Changing an antibody Fv against Aspergillus cutinase

The starting design is an antibody Fv, a pair of heavy and light variable domains, modelled against a patch of helices and loops on cutinase from Aspergillus.

Target sequence: MGASGGPKMAELVQTALKQCPDTKVVLGGYSQGAMVVHNADKKLESGQVVGAVTFGDPFKAQKPSNIDQFKTFCASGDPVCLDGGNFMAHLSYGSNAKEAAQFLAQAAGF

Starting design: VH: QVQLVQSGAEVRKPGASVKVSCKASGDTSTIIIISWVRQAPGQGLEWMGGILLVKGTANYAQAFQGRVTITANESTSTAYMELSSLRSEDTAIYYCARMEIELLGFLYWGAGTLVTVSS VL: DIQMTQSPSTLSASIGDRVTITCRASEGIYDLLAWYQQKPGKAPKLLIYKASNLQSGAPSRFSGSGSGTDFTLTISSLQPDDFATYYCQQFTKHQFTFGGGTKLEIK

Modelled complex:
């Protein structure tokens, strides 16, 4: 399985911190983008990303080791993050946007 | 550029098994479902089963439950379909097809593998 | 398994005709239905996904509609390249069942 987006995401984080050292960086990922977050974590240093959320995450059980605060959303029935049989569940994460935004804001100190 | 490369044509006797491979190449990290679809001469498309590569979980059509086994080697991006207890009615072209999870449609298809079952 | 009933099984039409092909699901499938075109000796080609979204590269004369259990594929003005067999397929459950197909022949 190719995971080519993770190193690029980590590079973008590190470039942003070089340009703006005091900024707080958070990450989010849905479905394939959730895999990218986990792969980016492997290339990050602790403290570079203060929080992350994932949705429909096939790797939800693998807490990122270098990201301070992590929250994952997995809808009941979603076959990607659970052993469910309802593909509509995988398309349903719009309703979690507010809670996810609140988590990330809190992780960034708001 | 996504390509699905299937193994070559097979000839088998009734009662035997056949295993067909499907290698996905030319692509990056996506959540991939590989399905197997067969088509007997002059007949319609028949979904046999599929596998979510990242989790290795397979699902089967009721008609094939117990005769078909779908597996994957994640490190090589290859899915396999094995059909056992072959009968002459199993003579067909066997396609693999790839679905992007967000599309919910099979955009990419292999060229097909002809399996002939004859005595 | 969800049964997908496609009609008609064979359709004869002339170039320029408006053609409608239907697909009915045995239970509600929302809009999680795709349409395929298949020519002899070739793999199927995706035309429509999620009931009404035209796949990139498919001709604009193709359109899809419906939700729930009843779906249609429409060709607004039939062209020579459109004589083929068309299949629907549902994606709500693990078992991604196909309809029986509609063969579109020249009249």
């Amino acid at each position: 399985m190719g995971a080519s987006g993770g190193p690029k995401m980590a590079e973008l984080v590190q470039t942003a911190l070089k340009q703006c050292p005091d900024t707080k960086v958070v990450l989010g990922g849905y479905s394939q983008g959730a895999m990218v977050v986990h792969n980016a974590d492997k290339k990050l240093e602790s403290g570079q990303v203060v929080g992350a959320v994932t949705f429909g995450d096939p790797f939800k059980a693998q807490k990122p080791s270098n990201i301070d605060q992590f929250k994952t959303f997995c809808a009941s029935g979603d076959p990607v993050c659970l052993d469910g049989g309802n593909f509509m569940a995988h398309l349903s994460y719009g309703s979690n946007a507010k809670e996810a935004a609140q988590f990330l804001a809190q992780a960034a100190g708001f | 550029q996504v390509q699905l490369v299937q193994s070559g044509a097979e000839v088998r006797k009734p009662g035997a098994s056949v295993k067909v491979s499907c290698k996905a190449s030319g692509d990056t990290s996506t959540i991939i479902i590989i399905s197997w679809v067969r088509q007997a001469p002059g007949q319609g498309l028949e979904w046999m089963g599929g596998i979510l590569l990242v989790k290795g979980t397979a699902n089967y059509a009721q008609a094939f439950q117990g005769r078909v086994t779908i597996t994957a080697n994640e490190s090589t991006s290859t899915a396999y379909m094995e059909l056992s207890s072959l009968r002459s009615e199993d003579t067909a072209i066997y396609y693999c097809a790839r679905m992007e999870i967000e599309l919910l449609g099979f955009l990419y298809w292999g060229a097909g593998t002809l399996v002939t079952v004859s005595s | 398994d969800i049964q997908m009933t496609q009609s008609p099984s064979t359709l004869s039409a002339s170039i320029g005709d408006r053609v409608t092909i239907t697909c009915r699901a045995s239970e509600g499938i929302y809009d999680l239905l795709a349409w395929y075109q298949q020519k002899p000796g070739k793999a199927p080609k995706l035309l429509i996904y999620k009931a009404s979204n035209l796949q990139s590269g498919a001709p604009s004369r193709f359109s899809g509609s419906g939700s729930g259990t009843d779906f249609t594929l429409t060709i607004s003005s039939l062209q020579p390249d459109d004589f083929a067999t068309y299949y629907c397929q549902q994606f709500t459950k693990h078992q991604f069942t196909f309809g029986g197909g509609t063969k579109l022949e020249i009249k």

All structures and effects on binding described here are computed predictions, and none is a laboratory measurement. Numbering runs sequentially along each chain, without an antibody numbering scheme.

At the outset, heavy I33, I101 and L104 and light H94 and F96 gather around target F87. Heavy I31 lies against target S31, Q32, M35, P58 and V80, heavy V54 meets target P58 and F59, and heavy K55 forms a salt bridge with target D83. Each variant is built on the template, meaning the best design so far, and is compared with it.

1. What is the net effect on binding of light K93R? Prediction: No net effect. Lysine and arginine both carry a positive charge, and at this CDR-L3 position either one only grazes target G85 and F87. The starting design remains the template.

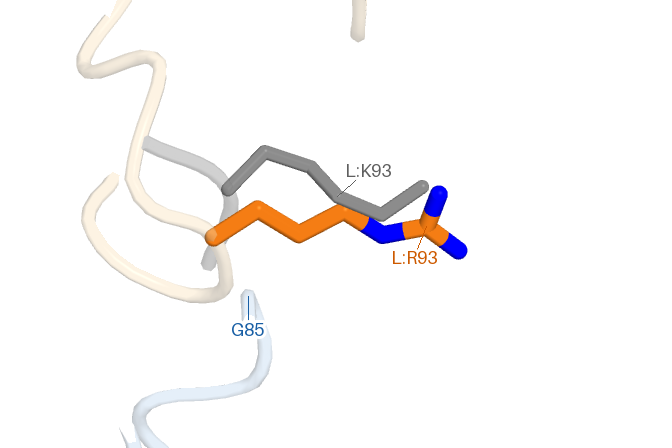
Light K93R beside target G85, with the old side chain in gray, the new one in orange and the target in blue. Dashes in these pictures mark polar contacts in a single prediction; the text follows the consensus of the predictions, so the two can differ.

2. Would heavy T30R make the antibody bind any differently? Prediction: Yes, more strongly. In CDR-H1, threonine rests against target Q32, whereas the longer arginine reaches target M35. Meanwhile, heavy I31 loses its packing with target S31, and heavy E74 with target M1, so the contacts offer no clear reason for the gain. The change is carried forward.

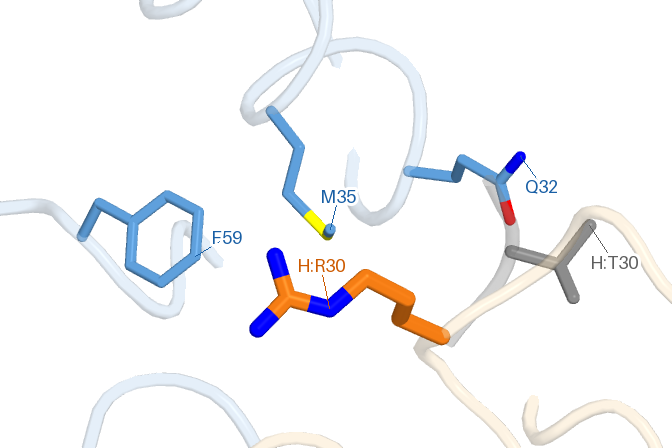
Heavy T30R with target Q32, M35 and F59.

3. True or false: heavy E102N would favor binding relative to the template? Prediction: False; binding would be about the same. The CDR-H3 glutamate lies against target Y30, while the shorter, neutral asparagine just brushes target L91. Light H94 gains a hydrogen bond to the backbone of target G84. The charge appears dispensable, but the template stays as it is.

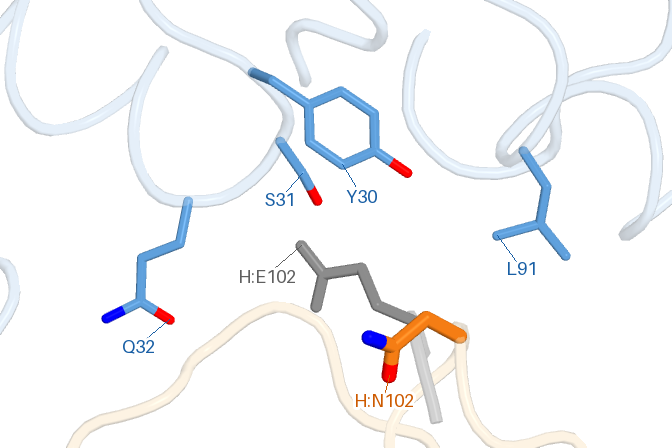
Heavy E102N with target Y30, S31, Q32 and L91.

4. Up, down or flat: how does heavy I101V affect binding? Prediction: Flat. In this template the CDR-H3 isoleucine packs against target F87, and valine contacts target V80, F87 and H90. Both are branched and nonpolar, which may be all this spot requires. Isoleucine stays.

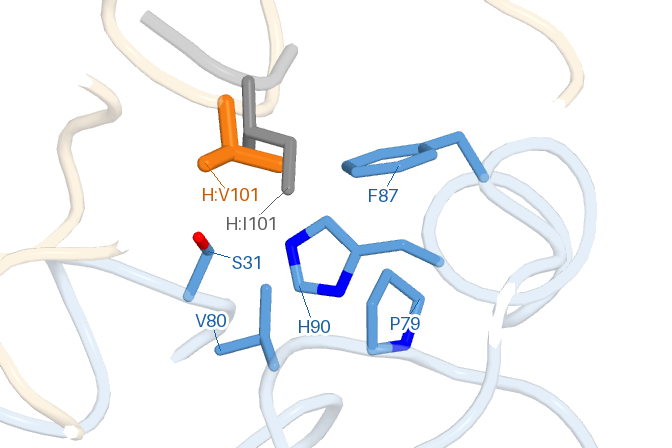
Heavy I101V among target S31, P79, V80, F87 and H90.

5. What is the net effect when the template takes light L32G? Prediction: Essentially none. The CDR-L1 leucine leans on target M88, and glycine, lacking a side chain, makes no lasting contact. That packing seems to contribute little in this template, which keeps its leucine.

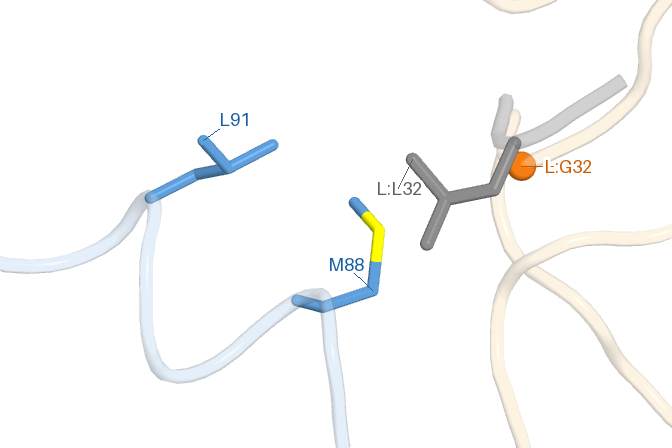
Light L32G with target M88 and L91.

6. Would light H94F leave binding any different? Prediction: Yes, stronger. The CDR-L3 histidine only skims target G85 and F87 here, while phenylalanine settles against G85 and makes a backbone-to-backbone hydrogen bond with it. The larger, nonpolar ring may seat the loop better.

CDR-H1 contacts shift too. Heavy S29 trades its hydrogen bond to target Q32 for one involving backbone, and heavy I31 gains such a bond to Q32 as well. Heavy I31 also regains target S31 but loses target V80, and heavy R30 leaves target M35. Light F94 joins the template.

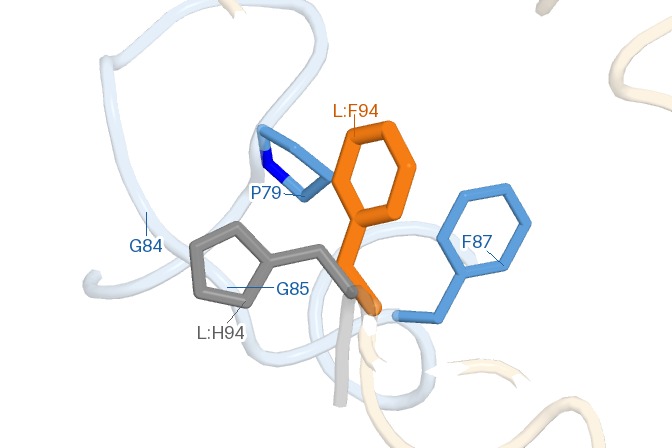
Light H94F with target P79, G84, G85 and F87.

7. True or false: heavy N59L would favor binding? Prediction: False; it would disfavor binding. The CDR-H2 asparagine has no consistent contact with the target. Leucine lightly touches target G84 and G85, and heavy I31 recovers its packing with target V80. These contacts do not explain the loss, and the change is dropped.

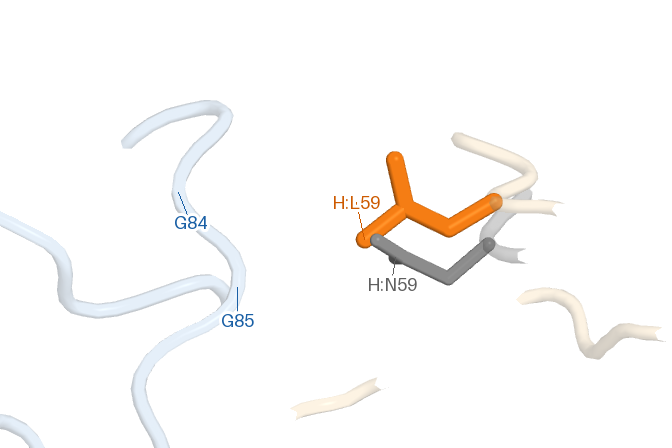
Heavy N59L near target G84 and G85.

8. Does binding go up, go down or stay flat with heavy I101R? Prediction: Down, by a large margin. Isoleucine sits against target V80 and F87, but with arginine the antibody cannot be placed reliably on the target. Since valine is tolerated, the likely trouble is a long, charged side chain in a compact nonpolar space. The template keeps isoleucine.

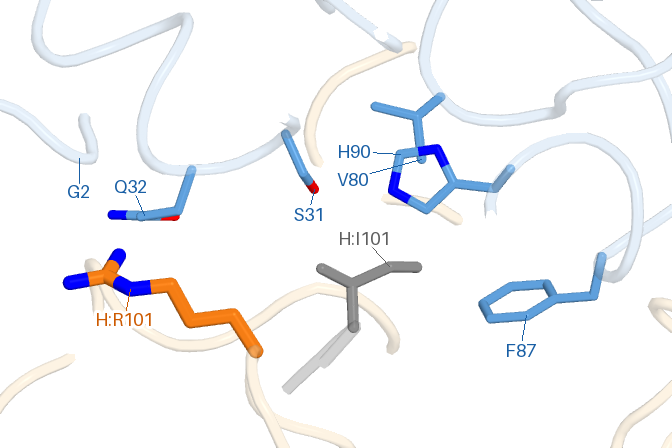
Heavy I101R laid onto the template's pose, with target G2, S31, Q32, V80, F87 and H90.

9. What net effect does heavy L104M have on binding? Prediction: No net effect. The CDR-H3 leucine makes only glancing contact with target F87 and L91, and flexible methionine fits more closely against both. Heavy S29 loses its backbone hydrogen bond to target Q32, which may offset that closer fit. The change is not kept.

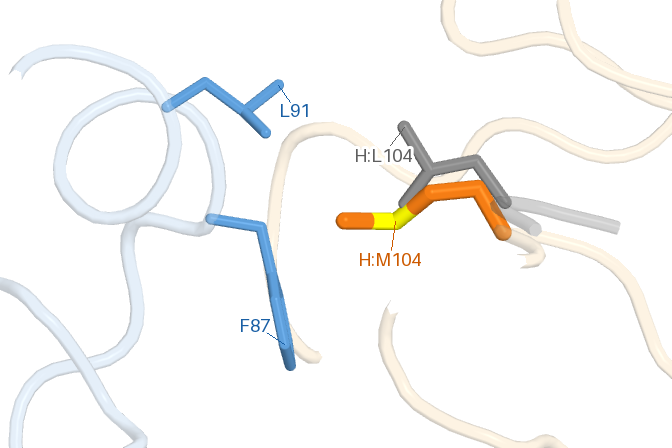
Heavy L104M with target F87 and L91.

10. Would the heavy R30G variant bind any differently from the template? Prediction: No, essentially no differently. By now arginine only brushes target M1 and Q32, and glycine still brushes Q32. Heavy I31 picks up target V80, while heavy S29 gives up its backbone hydrogen bond to target Q32. Arginine stays, although its earlier advantage over threonine does not appear to make it necessary here.

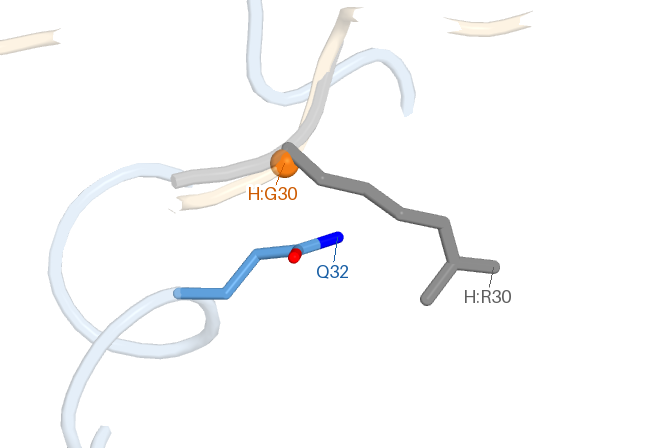
Heavy R30G beside target Q32.

11. True or false: heavy T28M/R30S/L53Y/N59L would favor binding? Prediction: False; it would disfavor binding. Heavy M28 loses threonine's faint contact with target M1, heavy S30 packs against target Q32, and neither residue at heavy 53 engages the target steadily. Heavy L59 grazes target G84. Elsewhere, heavy I31 gains target V80 and light L32 gains target M88, but heavy S29 loses its backbone bond to target Q32. Heavy N59L is unfavorable alone and may contribute, though the other changes cannot be cleared. None is kept.

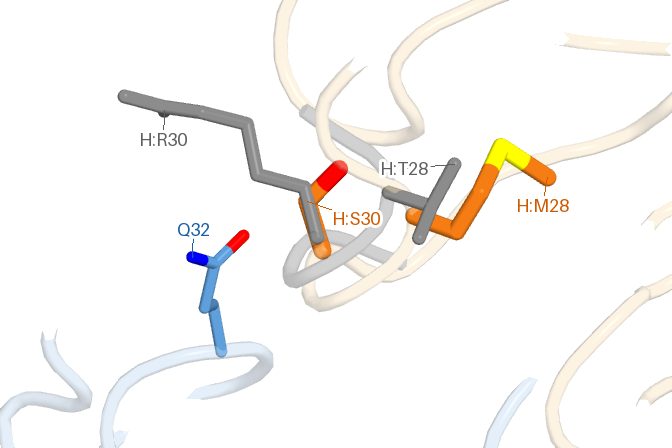
Heavy T28M/R30S with target Q32.

12. Up, down or flat: what does light F91A do to binding? Prediction: Up. Phenylalanine and alanine alike make only marginal contact with target F87 from this CDR-L3 position. The new packing is elsewhere, between heavy I31 and target V80 and between light L32 and target M88. Removing the bulky ring may let the surrounding loops settle. Light A91 enters the template.

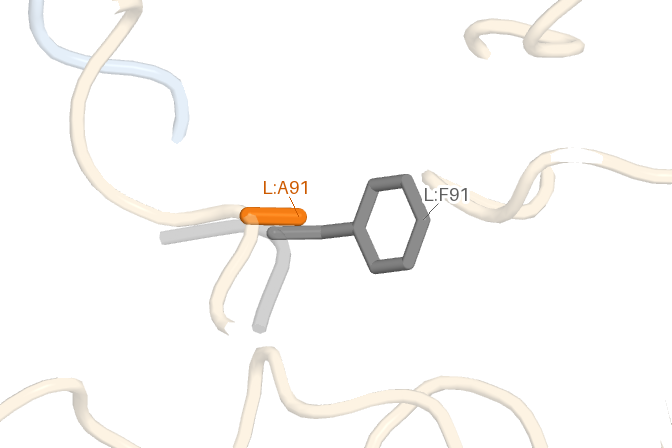
Light F91A, with no target residue near enough to be drawn.

13. What is the net effect of heavy S29N/L52E together with light L32R/F94M? Prediction: A large net loss in binding. In the template, heavy S29 rests on target G2 and A3, and heavy L52 skims target P79 and V80. Light L32 meets target M88 and L91, and light F94 meets target G85 and F87. The variant yields no trustworthy pose to compare. Putting charges beside two nonpolar patches is a plausible cause, but no single change can be blamed. All are discarded.

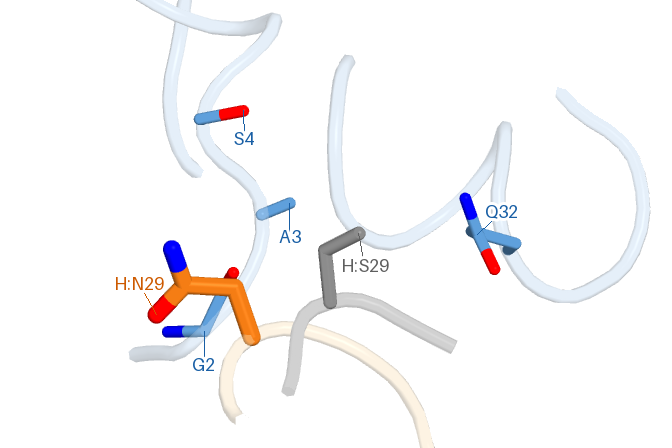
Heavy S29N laid onto the template's pose, with target G2, A3, S4 and Q32.

14. Would light F96I make the antibody bind any differently? Prediction: Yes, more weakly. The CDR-L3 phenylalanine packs against target F87, whereas isoleucine holds no stable contact. Heavy K55 gains a salt bridge to target D83 and light F94 reaches target P79, apparently without making up for the lost contact between aromatic rings. Phenylalanine stays.

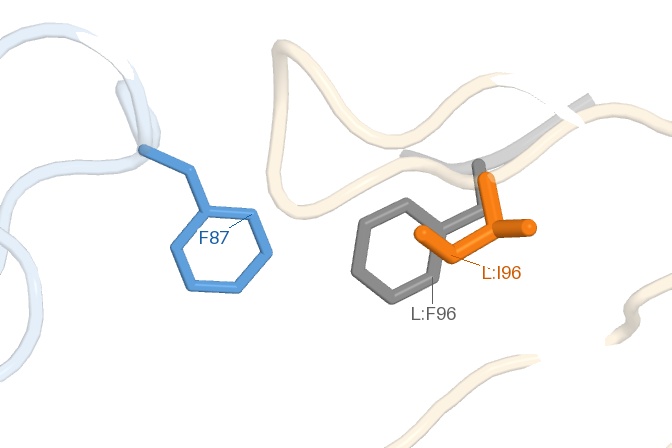
Light F96I with target F87.

15. True or false: heavy S29R would favor binding? Prediction: False; binding would be little affected. Serine lies against target G2 and A3. Arginine lies against target G2 and S4 and adds a backbone hydrogen bond to target Q32, but heavy R30 loses its own packing there. It looks like an even exchange, and the template is unchanged.

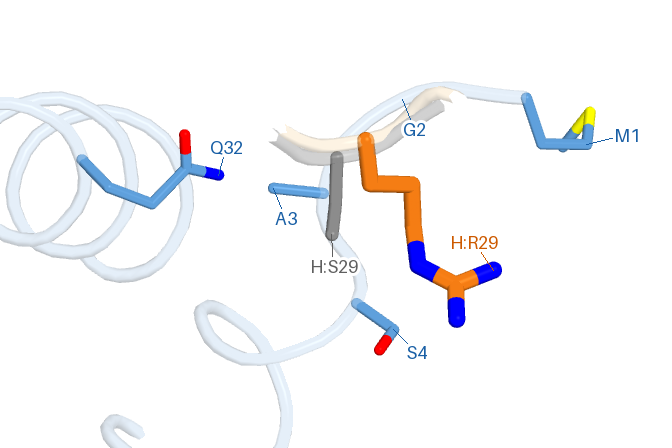
Heavy S29R with target M1, G2, A3, S4 and Q32.

16. Is binding up, down or flat with light F94S? Prediction: Down. Serine keeps the backbone hydrogen bond with target G85 but loses the ring's packing against target G85 and F87. Heavy K55 exchanges contact with target V80 for a hydrogen bond to the target L82 backbone and a salt bridge with target D83, and heavy L104 gains target L91. The loss despite these additions suggests that the ring itself matters, and it stays.

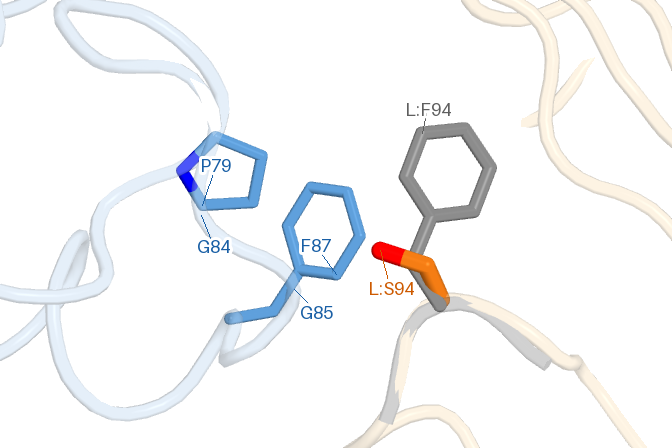
Light F94S with target P79, G84, G85 and F87.

17. What is the net effect on binding of heavy T28L/I31L/L52T/K55E? Prediction: A large net loss. Heavy I31 packs against target S31, Q32, M35, P58 and V80, and leucine retains none of this. Heavy 28 remains out of steady contact, and heavy T52 grazes target P79 where leucine also grazes V80. Heavy E55 loses lysine's packing with target V80 and only skims target C81 and L82, while heavy I101 comes off target F87. Both the altered shape at heavy 31 and a negative charge near target D83 could hurt, but neither is tested alone. The template stands.

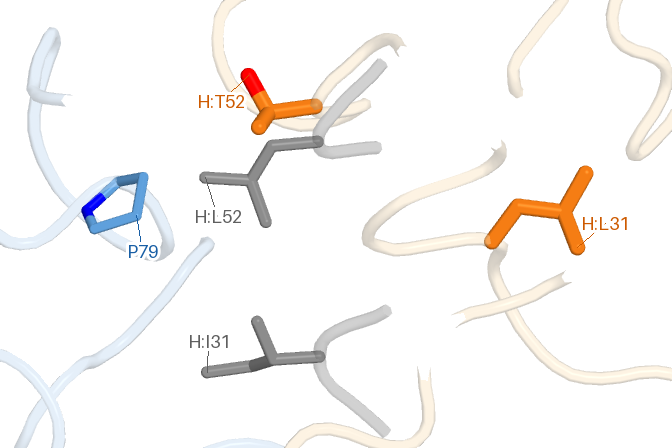
Heavy I31L/L52T with target P79, the old binder laid onto the new pose.

18. Would heavy S29G/K55R/L103E with light T92N bind any differently from the template? Prediction: Yes, more strongly. Heavy R55 in CDR-H2 keeps lysine's contact with target V80, packs against target C81, hydrogen bonds to its backbone and forms a salt bridge with target D83. Heavy G29 only brushes target M1, G2 and Q32, giving up serine's closer packing. Heavy 103 makes no steady contact either way, and light N92 preserves threonine's backbone hydrogen bond with target F87. Heavy T57 gains target D83, and heavy I101 gains target H90. Arginine's ability to bond with several partners is a plausible explanation, but the credit belongs to the set, which is carried forward.

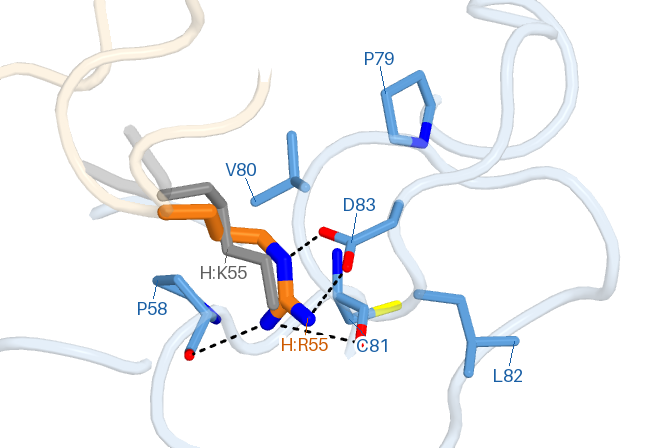
Heavy K55R with target P58, P79, V80, C81, L82 and D83.

The best design overall carries heavy S29G/T30R/K55R/L103E and light F91A/T92N/H94F. It is predicted to bind far better than the starting design, and its interface is modelled with confidence.

Final design: VH: QVQLVQSGAEVRKPGASVKVSCKASGDTGRIIIISWVRQAPGQGLEWMGGILLVRGTANYAQAFQGRVTITANESTSTAYMELSSLRSEDTAIYYCARMEIEELGFLYWGAGTLVTVSS VL: DIQMTQSPSTLSASIGDRVTITCRASEGIYDLLAWYQQKPGKAPKLLIYKASNLQSGAPSRFSGSGSGTDFTLTISSLQPDDFATYYCQQANKFQFTFGGGTKLEIK

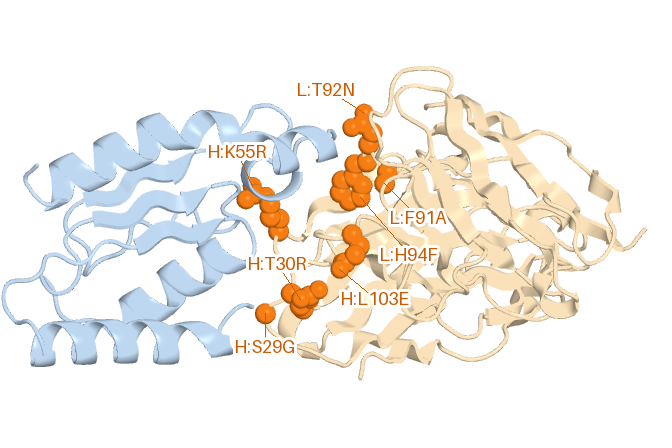
The whole final complex, with the target in pale blue, the binder in pale orange and the side chains that differ from the start as orange spheres.

What does this target want from a binder? The predictions favor a nonpolar enclosure for target F87, built from heavy I33, I101 and L104 and light L32, F94 and F96. Phenylalanine is the best residue tried at light 94 and 96, heavy 101 suits isoleucine or valine, and light 91 does better with alanine than with a ring. Backbone hydrogen bonds from light 92 and 94 hold CDR-L3 against target F87 and G85.

Beside this enclosure, the favored design keeps the branched heavy I31 against the patch around target Q32 and M35, heavy V54 on target P58 and F59, and a positive side chain at heavy 55 facing target D83. That advice rests on contacts and, for heavy 31 and 55, on combined changes only.

The predictions argue against arginine at heavy 101, leucine at heavy 59 and loss of either ring at light 94 or 96. Less certainly, they discourage charges at heavy 52 and light 32, an acid at heavy 55 and a reshaped side chain at heavy 31.